Engineer: How does a nanobody grip a helical surface where charged side chains sit among oily ones? Covering the oily ones is favorable, but burying a charge without a partner is costly. The target is FAD assembly factor SdhE from an unclassified Devosia.

Target sequence: MTAGEEIAIRRKRLRYRAWHRGTKEMDLVLGPFADAHLENYDEAQLDKLEALMNEEDPPLLKWVLRQEEPPAHVDRSFLDLLIADHEARVAR

Starting nanobody: QVQLQESGGGLVQAGDSLRLSCAASGRTSSLSLMGWFRQAPGKEREFVAASGSDNVYADSVKGRFTISRNNAKNTVYLQMNSLKPEDTAVYYCVALENPSGSSSRRYNVKVYWGQGTQVTVSS

A model of the two together, with the target as the first chain:
Amino acid sequence: MTAGEEIAIRRKRLRYRAWHRGTKEMDLVLGPFADAHLENYDEAQLDKLEALMNEEDPPLLKWVLRQEEPPAHVDRSFLDLLIADHEARVAR
Amino acid sequence: QVQLQESGGGLVQAGDSLRLSCAASGRTSSLSLMGWFRQAPGKEREFVAASGSDNVYADSVKGRFTISRNNAKNTVYLQMNSLKPEDTAVYYCVALENPSGSSSRRYNVKVYWGQGTQVTVSS
């Protein structure tokens, strides 16, 4: 299996995880983001997304809705991108 | 309060370059992310590029567009090279104000959008 095949499989797995969070609210935060961005992500970017998706959904949703400050280990620049993407879709 | 003013849009031919600017004014010391989204007629607003701790690009523009930021001027730039008709859209500047670095107990990130600047690429 080549490195290109491994990253493609990883993208598919992460896209699946993004759409199957267990609540409609979280699916609609992460799913469209994954559809729009994941195909273009390198390993480092996939690591950042996976780290966010490994967080518990209740606090992650609060961070995206700007109701709670994320802890220090969360990549704030990456989370800000997710916030902007979500706002672009729900505002319009 | 933060106000964003885009400039640099216009009508160009395929293969040309344009440079978009977005100047932020107001309480700009807390801006964490500045970037660009675009919206073509009949399509959803889509991500183009962002400048935060790293520069991030949509795949459709990677290698052709370059985002840069002048913090002294609170301005973000989008250098658009090798433009294609598919790049035709209204380009919106976005900025996130995070009043953090403070001991705030609340997460008060605010999202600001510019009014947009039209980029039209004819073949």

Analyst: All structures here are models, and each effect on binding comes from a computed score rather than an experiment. Numbering runs sequentially along each chain, not by an antibody scheme. Initially, the binder's CDR1 and framework lie against the target helix carrying Asp80, Leu81 and Ala84. CDR2 reaches the target's Lys48 and Ser77, and CDR3 meets the loop around its Arg66. Each round is compared with the parent, the best design so far.

Engineer: What does D59L+L96R do?

Analyst: The binder's Asp59 grazes target Asn40, and its Leu96 packs against target Asp80 and Ile83. The pair underperforms in silico. No reliable pose emerges, so the new contacts are unknown.

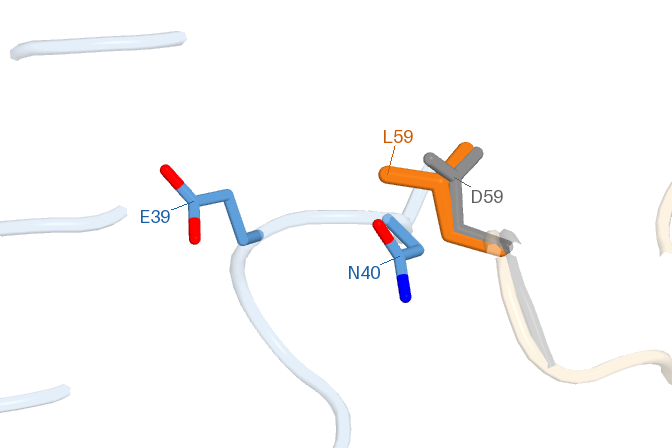
D59L, laid onto the parent's pose near target Glu39 and Asn40, with the old side chain gray, the new one orange and target residues blue. Only one of the repeated predictions is pictured each time, with dashes for its possible hydrogen bonds; the text follows the consensus of the predictions, so the two can differ.

Engineer: And S53T+L96F?

Analyst: Ser53 in CDR2 hydrogen-bonds to target Ser77, while Leu96 again starts against Asp80 and Ile83. Predicted binding is reduced, with the pose uncertain. Both replacements are bulkier, so crowding is possible at either position.

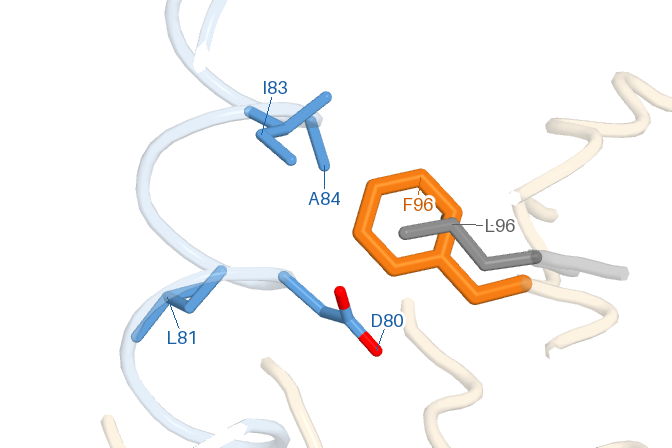
L96F with target Asp80, Leu81, Ile83 and Ala84.

Engineer: What about N98Y alone?

Analyst: Asn98 in CDR3 only brushes target Arg76. The substitution is predicted to improve binding and enters the parent. Tyr98 packs against the target's Arg76 and Asp80 and hydrogen-bonds to Asp80, while the binder's Val111 gains contact with target Arg66. Tyrosine probably suits this charged patch because it combines a broad ring with a hydroxyl that can partner a carboxylate.

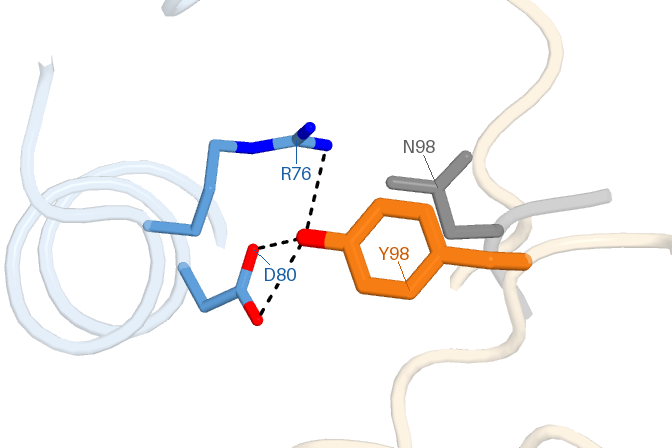
N98Y with target Arg76 and Asp80.

Engineer: How does D54F+L96I fare?

Analyst: Asp54 in CDR2 forms a salt bridge with target Lys48, and Leu96 rests on the Asp80 helix. The variant is far inferior by the score and cannot be placed confidently. Phenylalanine cannot form a salt bridge, and isoleucine branches closer to the backbone than leucine; either could matter.

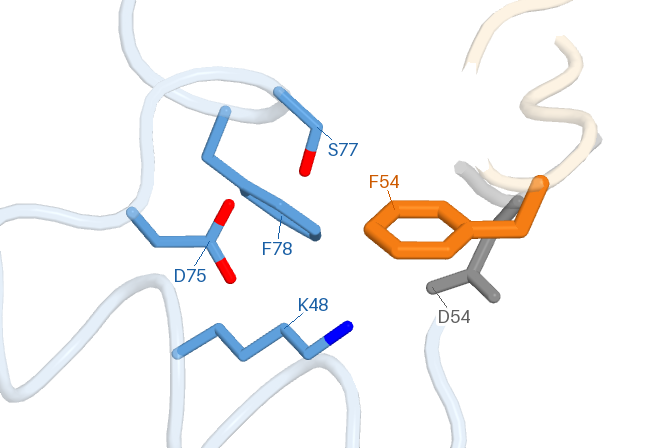
D54F, laid onto the parent's pose, with target Lys48, Asp75, Ser77 and Phe78.

Engineer: What happens with D59N+V111Q?

Analyst: In this parent, the binder's Asp59 makes a backbone-to-backbone hydrogen bond with target Ala36, packs against Glu39 and Asn40, and hydrogen-bonds to Asn40. Val111 in CDR3 touches target Arg66 and Glu87. The pair is predicted to be strongly deleterious, and its pose is unresolved. The effect of losing a charge cannot be separated from that of making a small hydrophobic contact polar.

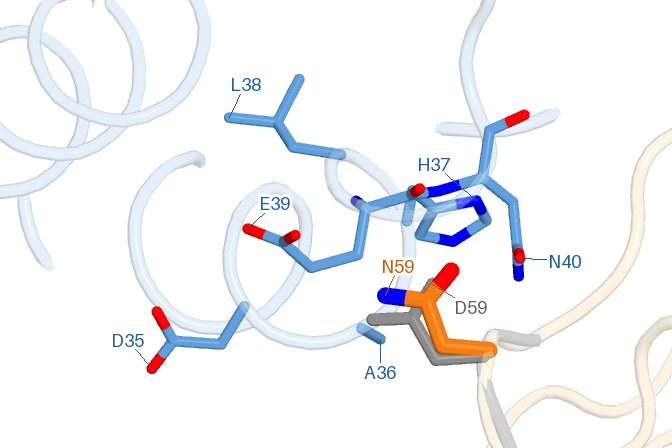
D59N, laid onto the parent's pose, with target Asp35 through Asn40.

Engineer: And S53G+L96Y?

Analyst: These replace the binder's serine bonded to target Ser77 and its leucine against Asp80 and Ile83. Predicted binding is sharply reduced, without a dependable pose. Glycine removes a hydroxyl, while tyrosine may be too large for the leucine's space.

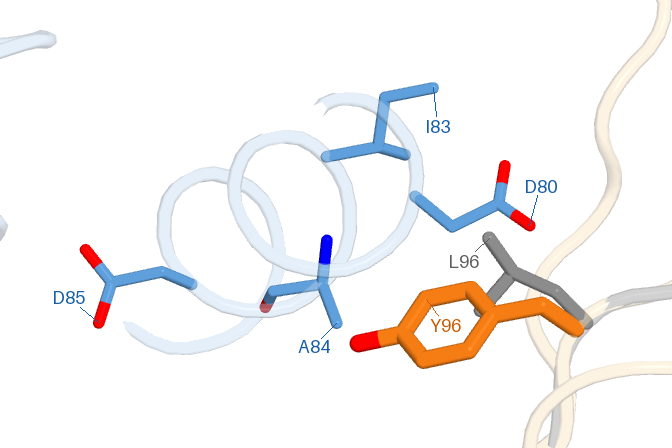
L96Y, laid onto the parent's pose, with target Asp80, Ile83, Ala84 and Asp85.

Engineer: Where does S32Y+V111L lead?

Analyst: Ser32 in CDR1 hydrogen-bonds to target Asp80, and Val111 lies against target Arg66 and Glu87. This design underperforms badly in silico, and the model settles on no pose. Tyrosine keeps a hydroxyl but holds it much farther out, which may spoil the bond, though the leucine could also be responsible.

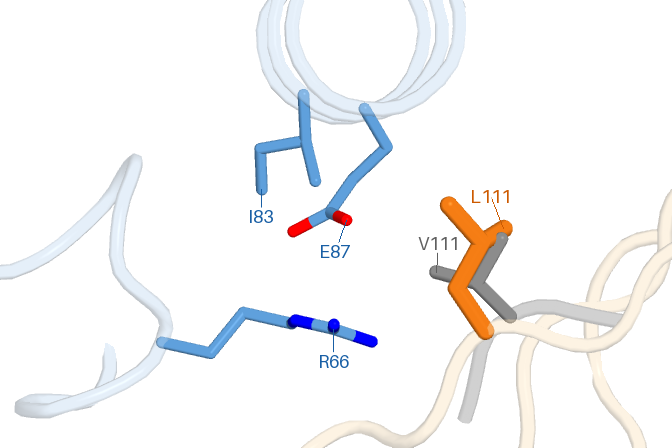
V111L with target Arg66, Ile83 and Glu87.

Engineer: What of Y98K+Y107D?

Analyst: Both tyrosines belong to CDR3. Tyr98 engages target Arg76 and Asp80, and Tyr107 covers target Arg66, Glu68, Glu69 and Pro70. The pair is predicted to impair binding greatly, leaving the placement uncertain. Both rings are lost, and the new charges may be repelled by like charges nearby: lysine by Arg76, aspartate by the glutamates.

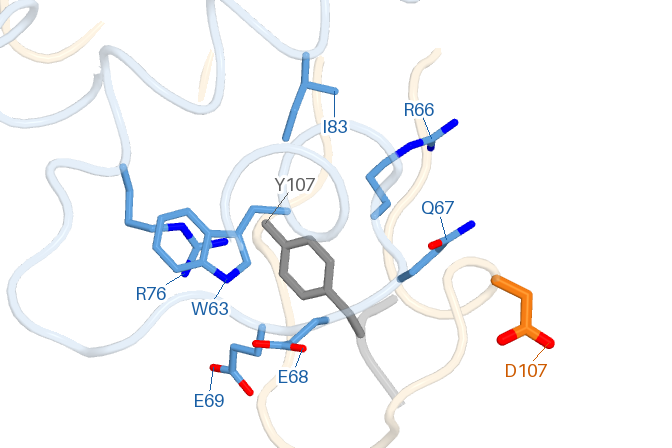
Y107D, laid onto the parent's pose, with target Trp63, Arg66 through Glu69, Arg76 and Ile83.

Engineer: And S32Q+Y98L?

Analyst: The binder's Ser32 and Tyr98 both hydrogen-bond to target Asp80. By the score the variant is much inferior, with no trustworthy pose. Leucine cannot donate a side-chain hydrogen bond and glutamine is longer than serine, so that carboxylate may lose both partners.

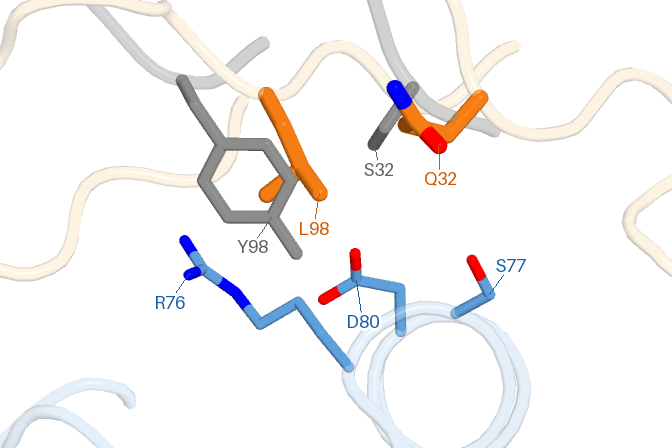
Y98L and S32Q with target Arg76, Ser77 and Asp80.

Engineer: What does G52V+A58G change?

Analyst: In CDR2, Gly52 has no consistent target contact, and Ala58 skims target Ala36 and Asn40. The pair outperforms the parent in silico and is carried forward. Val52 packs against target Ser77, while Gly58 just grazes Ala36. The binder's Ser53 loses its bond to Ser77, and Val111 loses contact with target Arg66. Valine may fill a gap and glycine may let the backbone adjust, but neither can be credited alone.

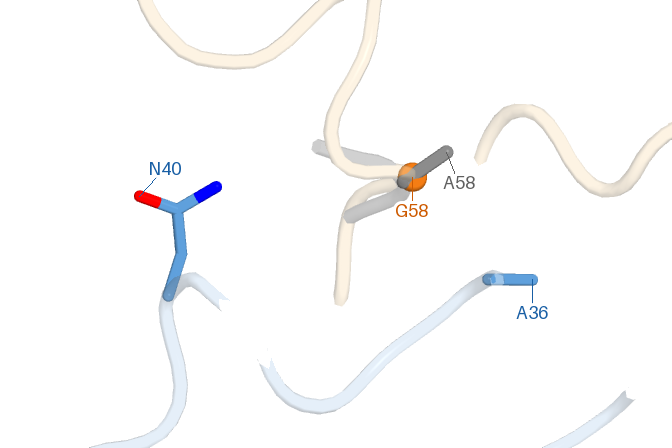
A58G with target Ala36 and Asn40.

Engineer: How about D59V+L96Y?

Analyst: The binder's Asp59 bonds to target Ala36 and Asn40 and touches Glu39, and its Leu96 still meets Asp80 and Ile83. Predicted binding is greatly reduced, and no convincing pose appears. Valine has no polar side chain to offer Asn40, but L96Y also appears in an earlier losing pair, so the cause is ambiguous.

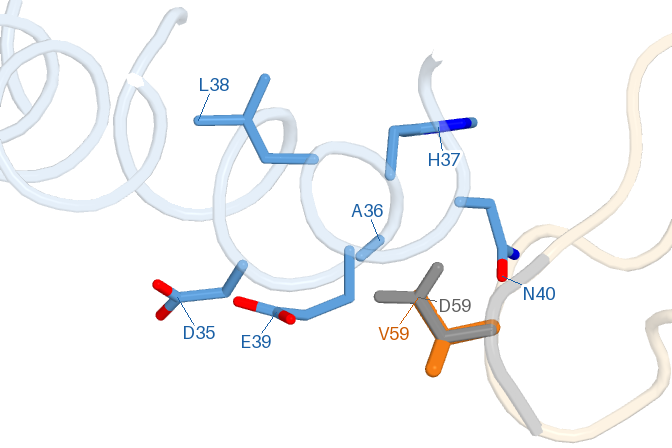
D59V, laid out with target Asp35 through Asn40.

Engineer: And V56T+Y98I?

Analyst: Val56 in CDR2 lightly touches target His37, Tyr41, Gln45 and Leu81, while Tyr98 packs against and bonds to target Asp80. The combination underperforms heavily in silico, with its pose in doubt. Threonine brings polarity to a partly oily patch, and isoleucine removes a hydroxyl from a charged one; both could be poor matches.

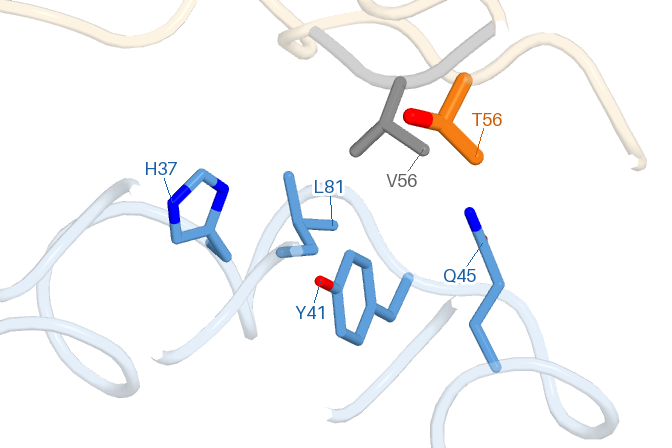
V56T with target His37, Tyr41, Gln45 and Leu81.

Engineer: What comes of D59E+Y98F?

Analyst: The binder's Asp59 holds the target's Ala36 to Asn40 stretch, and its Tyr98 bonds to Asp80. The pair is predicted to be highly deleterious, and no pose is secure. Glutamate adds just a methylene and phenylalanine drops just a hydroxyl, which suggests that at least one position needs precise polar geometry.

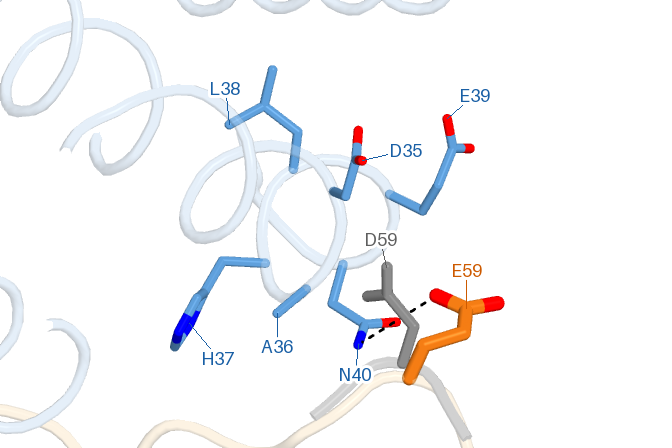
D59E with target Asp35 through Asn40.

Engineer: And V111I by itself?

Analyst: The binder's Val111 now packs against target Glu87. Isoleucine is inferior by the score. It reaches both Arg66 and Glu87 on the target, but the binder's Asp59 loses its backbone bond to Ala36. The added bulk may shift the nanobody, gaining a contact in one place at the expense of another.

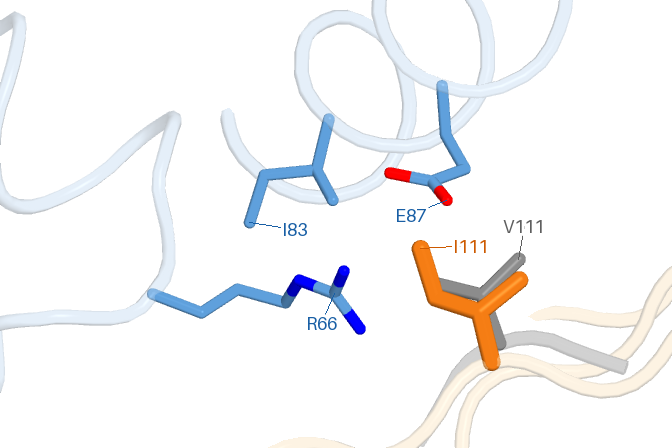
V111I with target Arg66, Ile83 and Glu87.

Engineer: What about G58S?

Analyst: The binder's Gly58 makes only glancing contact with target Ala36. Serine is predicted to impair binding. It brushes target Ala36 and Asn40, and those contacts do not explain the decline. Glycine's backbone freedom may be useful here.

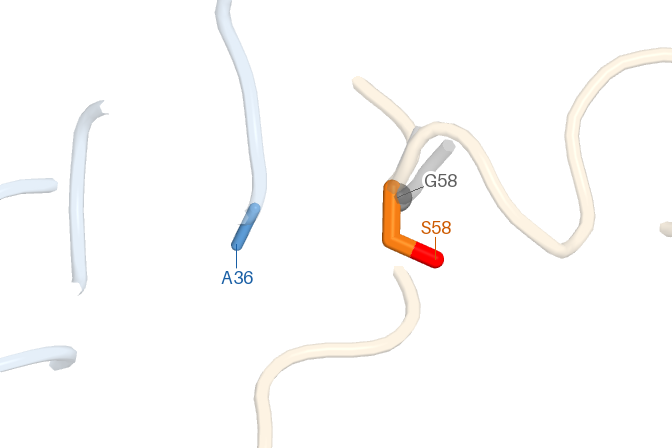
G58S with target Ala36.

Engineer: How does L96D+Y98R compare?

Analyst: Both original CDR3 residues pack against target Asp80; Leu96 also meets Ile83, and Tyr98 supplies a hydrogen bond. Predicted binding is severely reduced, with no credible pose. Aspartate would put a negative charge beside Asp80, which may outweigh anything arginine offers.

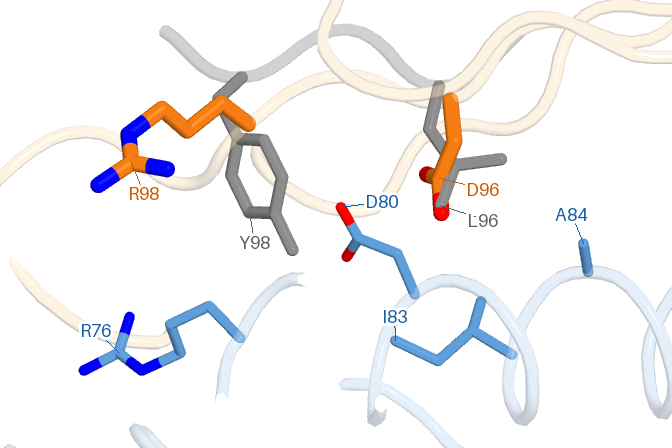
L96D and Y98R, laid onto the parent's pose, with target Arg76, Asp80, Ile83 and Ala84.

Engineer: And L33I?

Analyst: Leu33 in CDR1 nestles against target Asp80, Leu81 and Ala84. This single substitution is predicted to be strongly deleterious, and the pose becomes unreliable. The two residues are isomers, so shape is the likely issue: a branch next to the backbone may fit poorly against this helix or disturb CDR1.

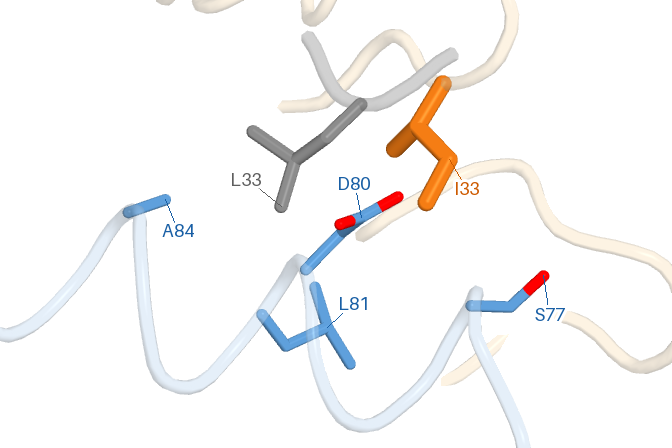
L33I with target Ser77, Asp80, Leu81 and Ala84.

Engineer: What does V56Y+R105G do?

Analyst: The binder's Val56 sits loosely by target His37, Tyr41, Gln45 and Leu81, and Arg105 in CDR3 has no lasting target contact. The variant is far superior by the score and becomes the parent. Tyr56 packs against the target's Tyr41, Gln45, Phe78 and Leu81, while Gly105 grazes Glu69. The binder's Asp54 gains a hydrogen bond to target Gln45 and its Tyr107 reaches Leu79, although its Lys62 loses a bond to the Asn40 backbone. The ring plausibly fills a largely hydrophobic hollow that valine leaves open, but glycine may also help by relaxing CDR3.

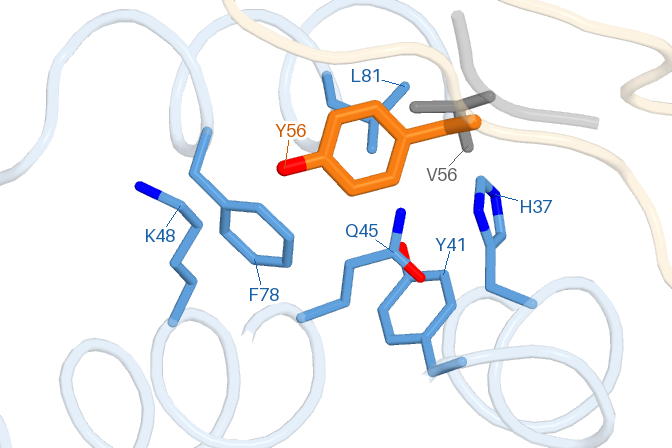
V56Y with target His37, Tyr41, Gln45, Lys48, Phe78 and Leu81.

Engineer: And Y56K+D59M?

Analyst: The binder's Tyr56 occupies that hollow. Its Asp59 packs against target Ala36, His37 and Glu39, and bonds to Asn40 and the backbones of Ala36, Glu39 and Asn40. The pair underperforms by a wide margin in silico. Lys56 retains only target Leu81, and Met59 packs against Glu39 and Asn40 without hydrogen bonds. The binder's Gly58 gains a backbone bond to Asn40, but Asp54 loses its bond to Gln45. Lost ring packing and lost polar anchoring probably both contribute.

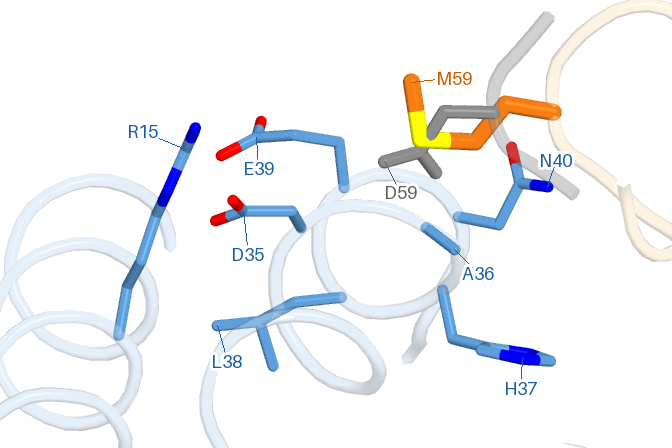
D59M with target Arg15 and Asp35 through Asn40.

Engineer: Which design is best overall?

Analyst: The one carrying G52V+V56Y+A58G+N98Y+R105G. It far outperforms the start in silico, and its predicted interface is confident.

Final nanobody: QVQLQESGGGLVQAGDSLRLSCAASGRTSSLSLMGWFRQAPGKEREFVAASVSDNYYGDSVKGRFTISRNNAKNTVYLQMNSLKPEDTAVYYCVALEYPSGSSSGRYNVKVYWGQGTQVTVSS

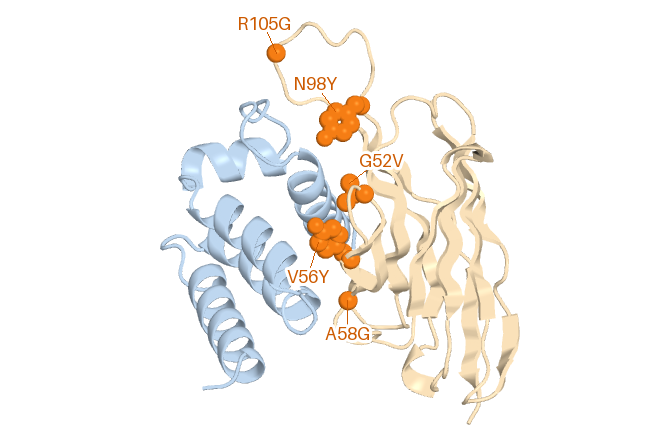
The whole final complex, with the target pale blue, the binder pale orange and side chains that differ from the start as orange spheres.

Engineer: So what does this target want from a binder?

Analyst: The predictions favor close packing along the target's Asp80 helix, supplied by the binder's Leu33 and Leu96 and framework Phe37, Phe47 and Trp113. Asp80 itself takes hydrogen bonds from the binder's Ser32, Tyr98 and Tyr107, with Tyr107 and Val109 also covering the Arg66 loop. In CDR2, the favored arrangement has an aromatic ring at 56 against target Tyr41, Phe78 and Leu81, valine at 52 against Ser77, and aspartate at 59 bonding to the loop around Asn40.

The predictions argue against isoleucine at binder position 33, extra bulk at 111 and serine in place of Gly58. They also discourage replacing Asp59, Leu96 or Tyr98, though that evidence comes entirely from paired substitutions, mostly with uncertain poses. The predicted gains come from changing residues with little target contact while keeping the close-fitting ones.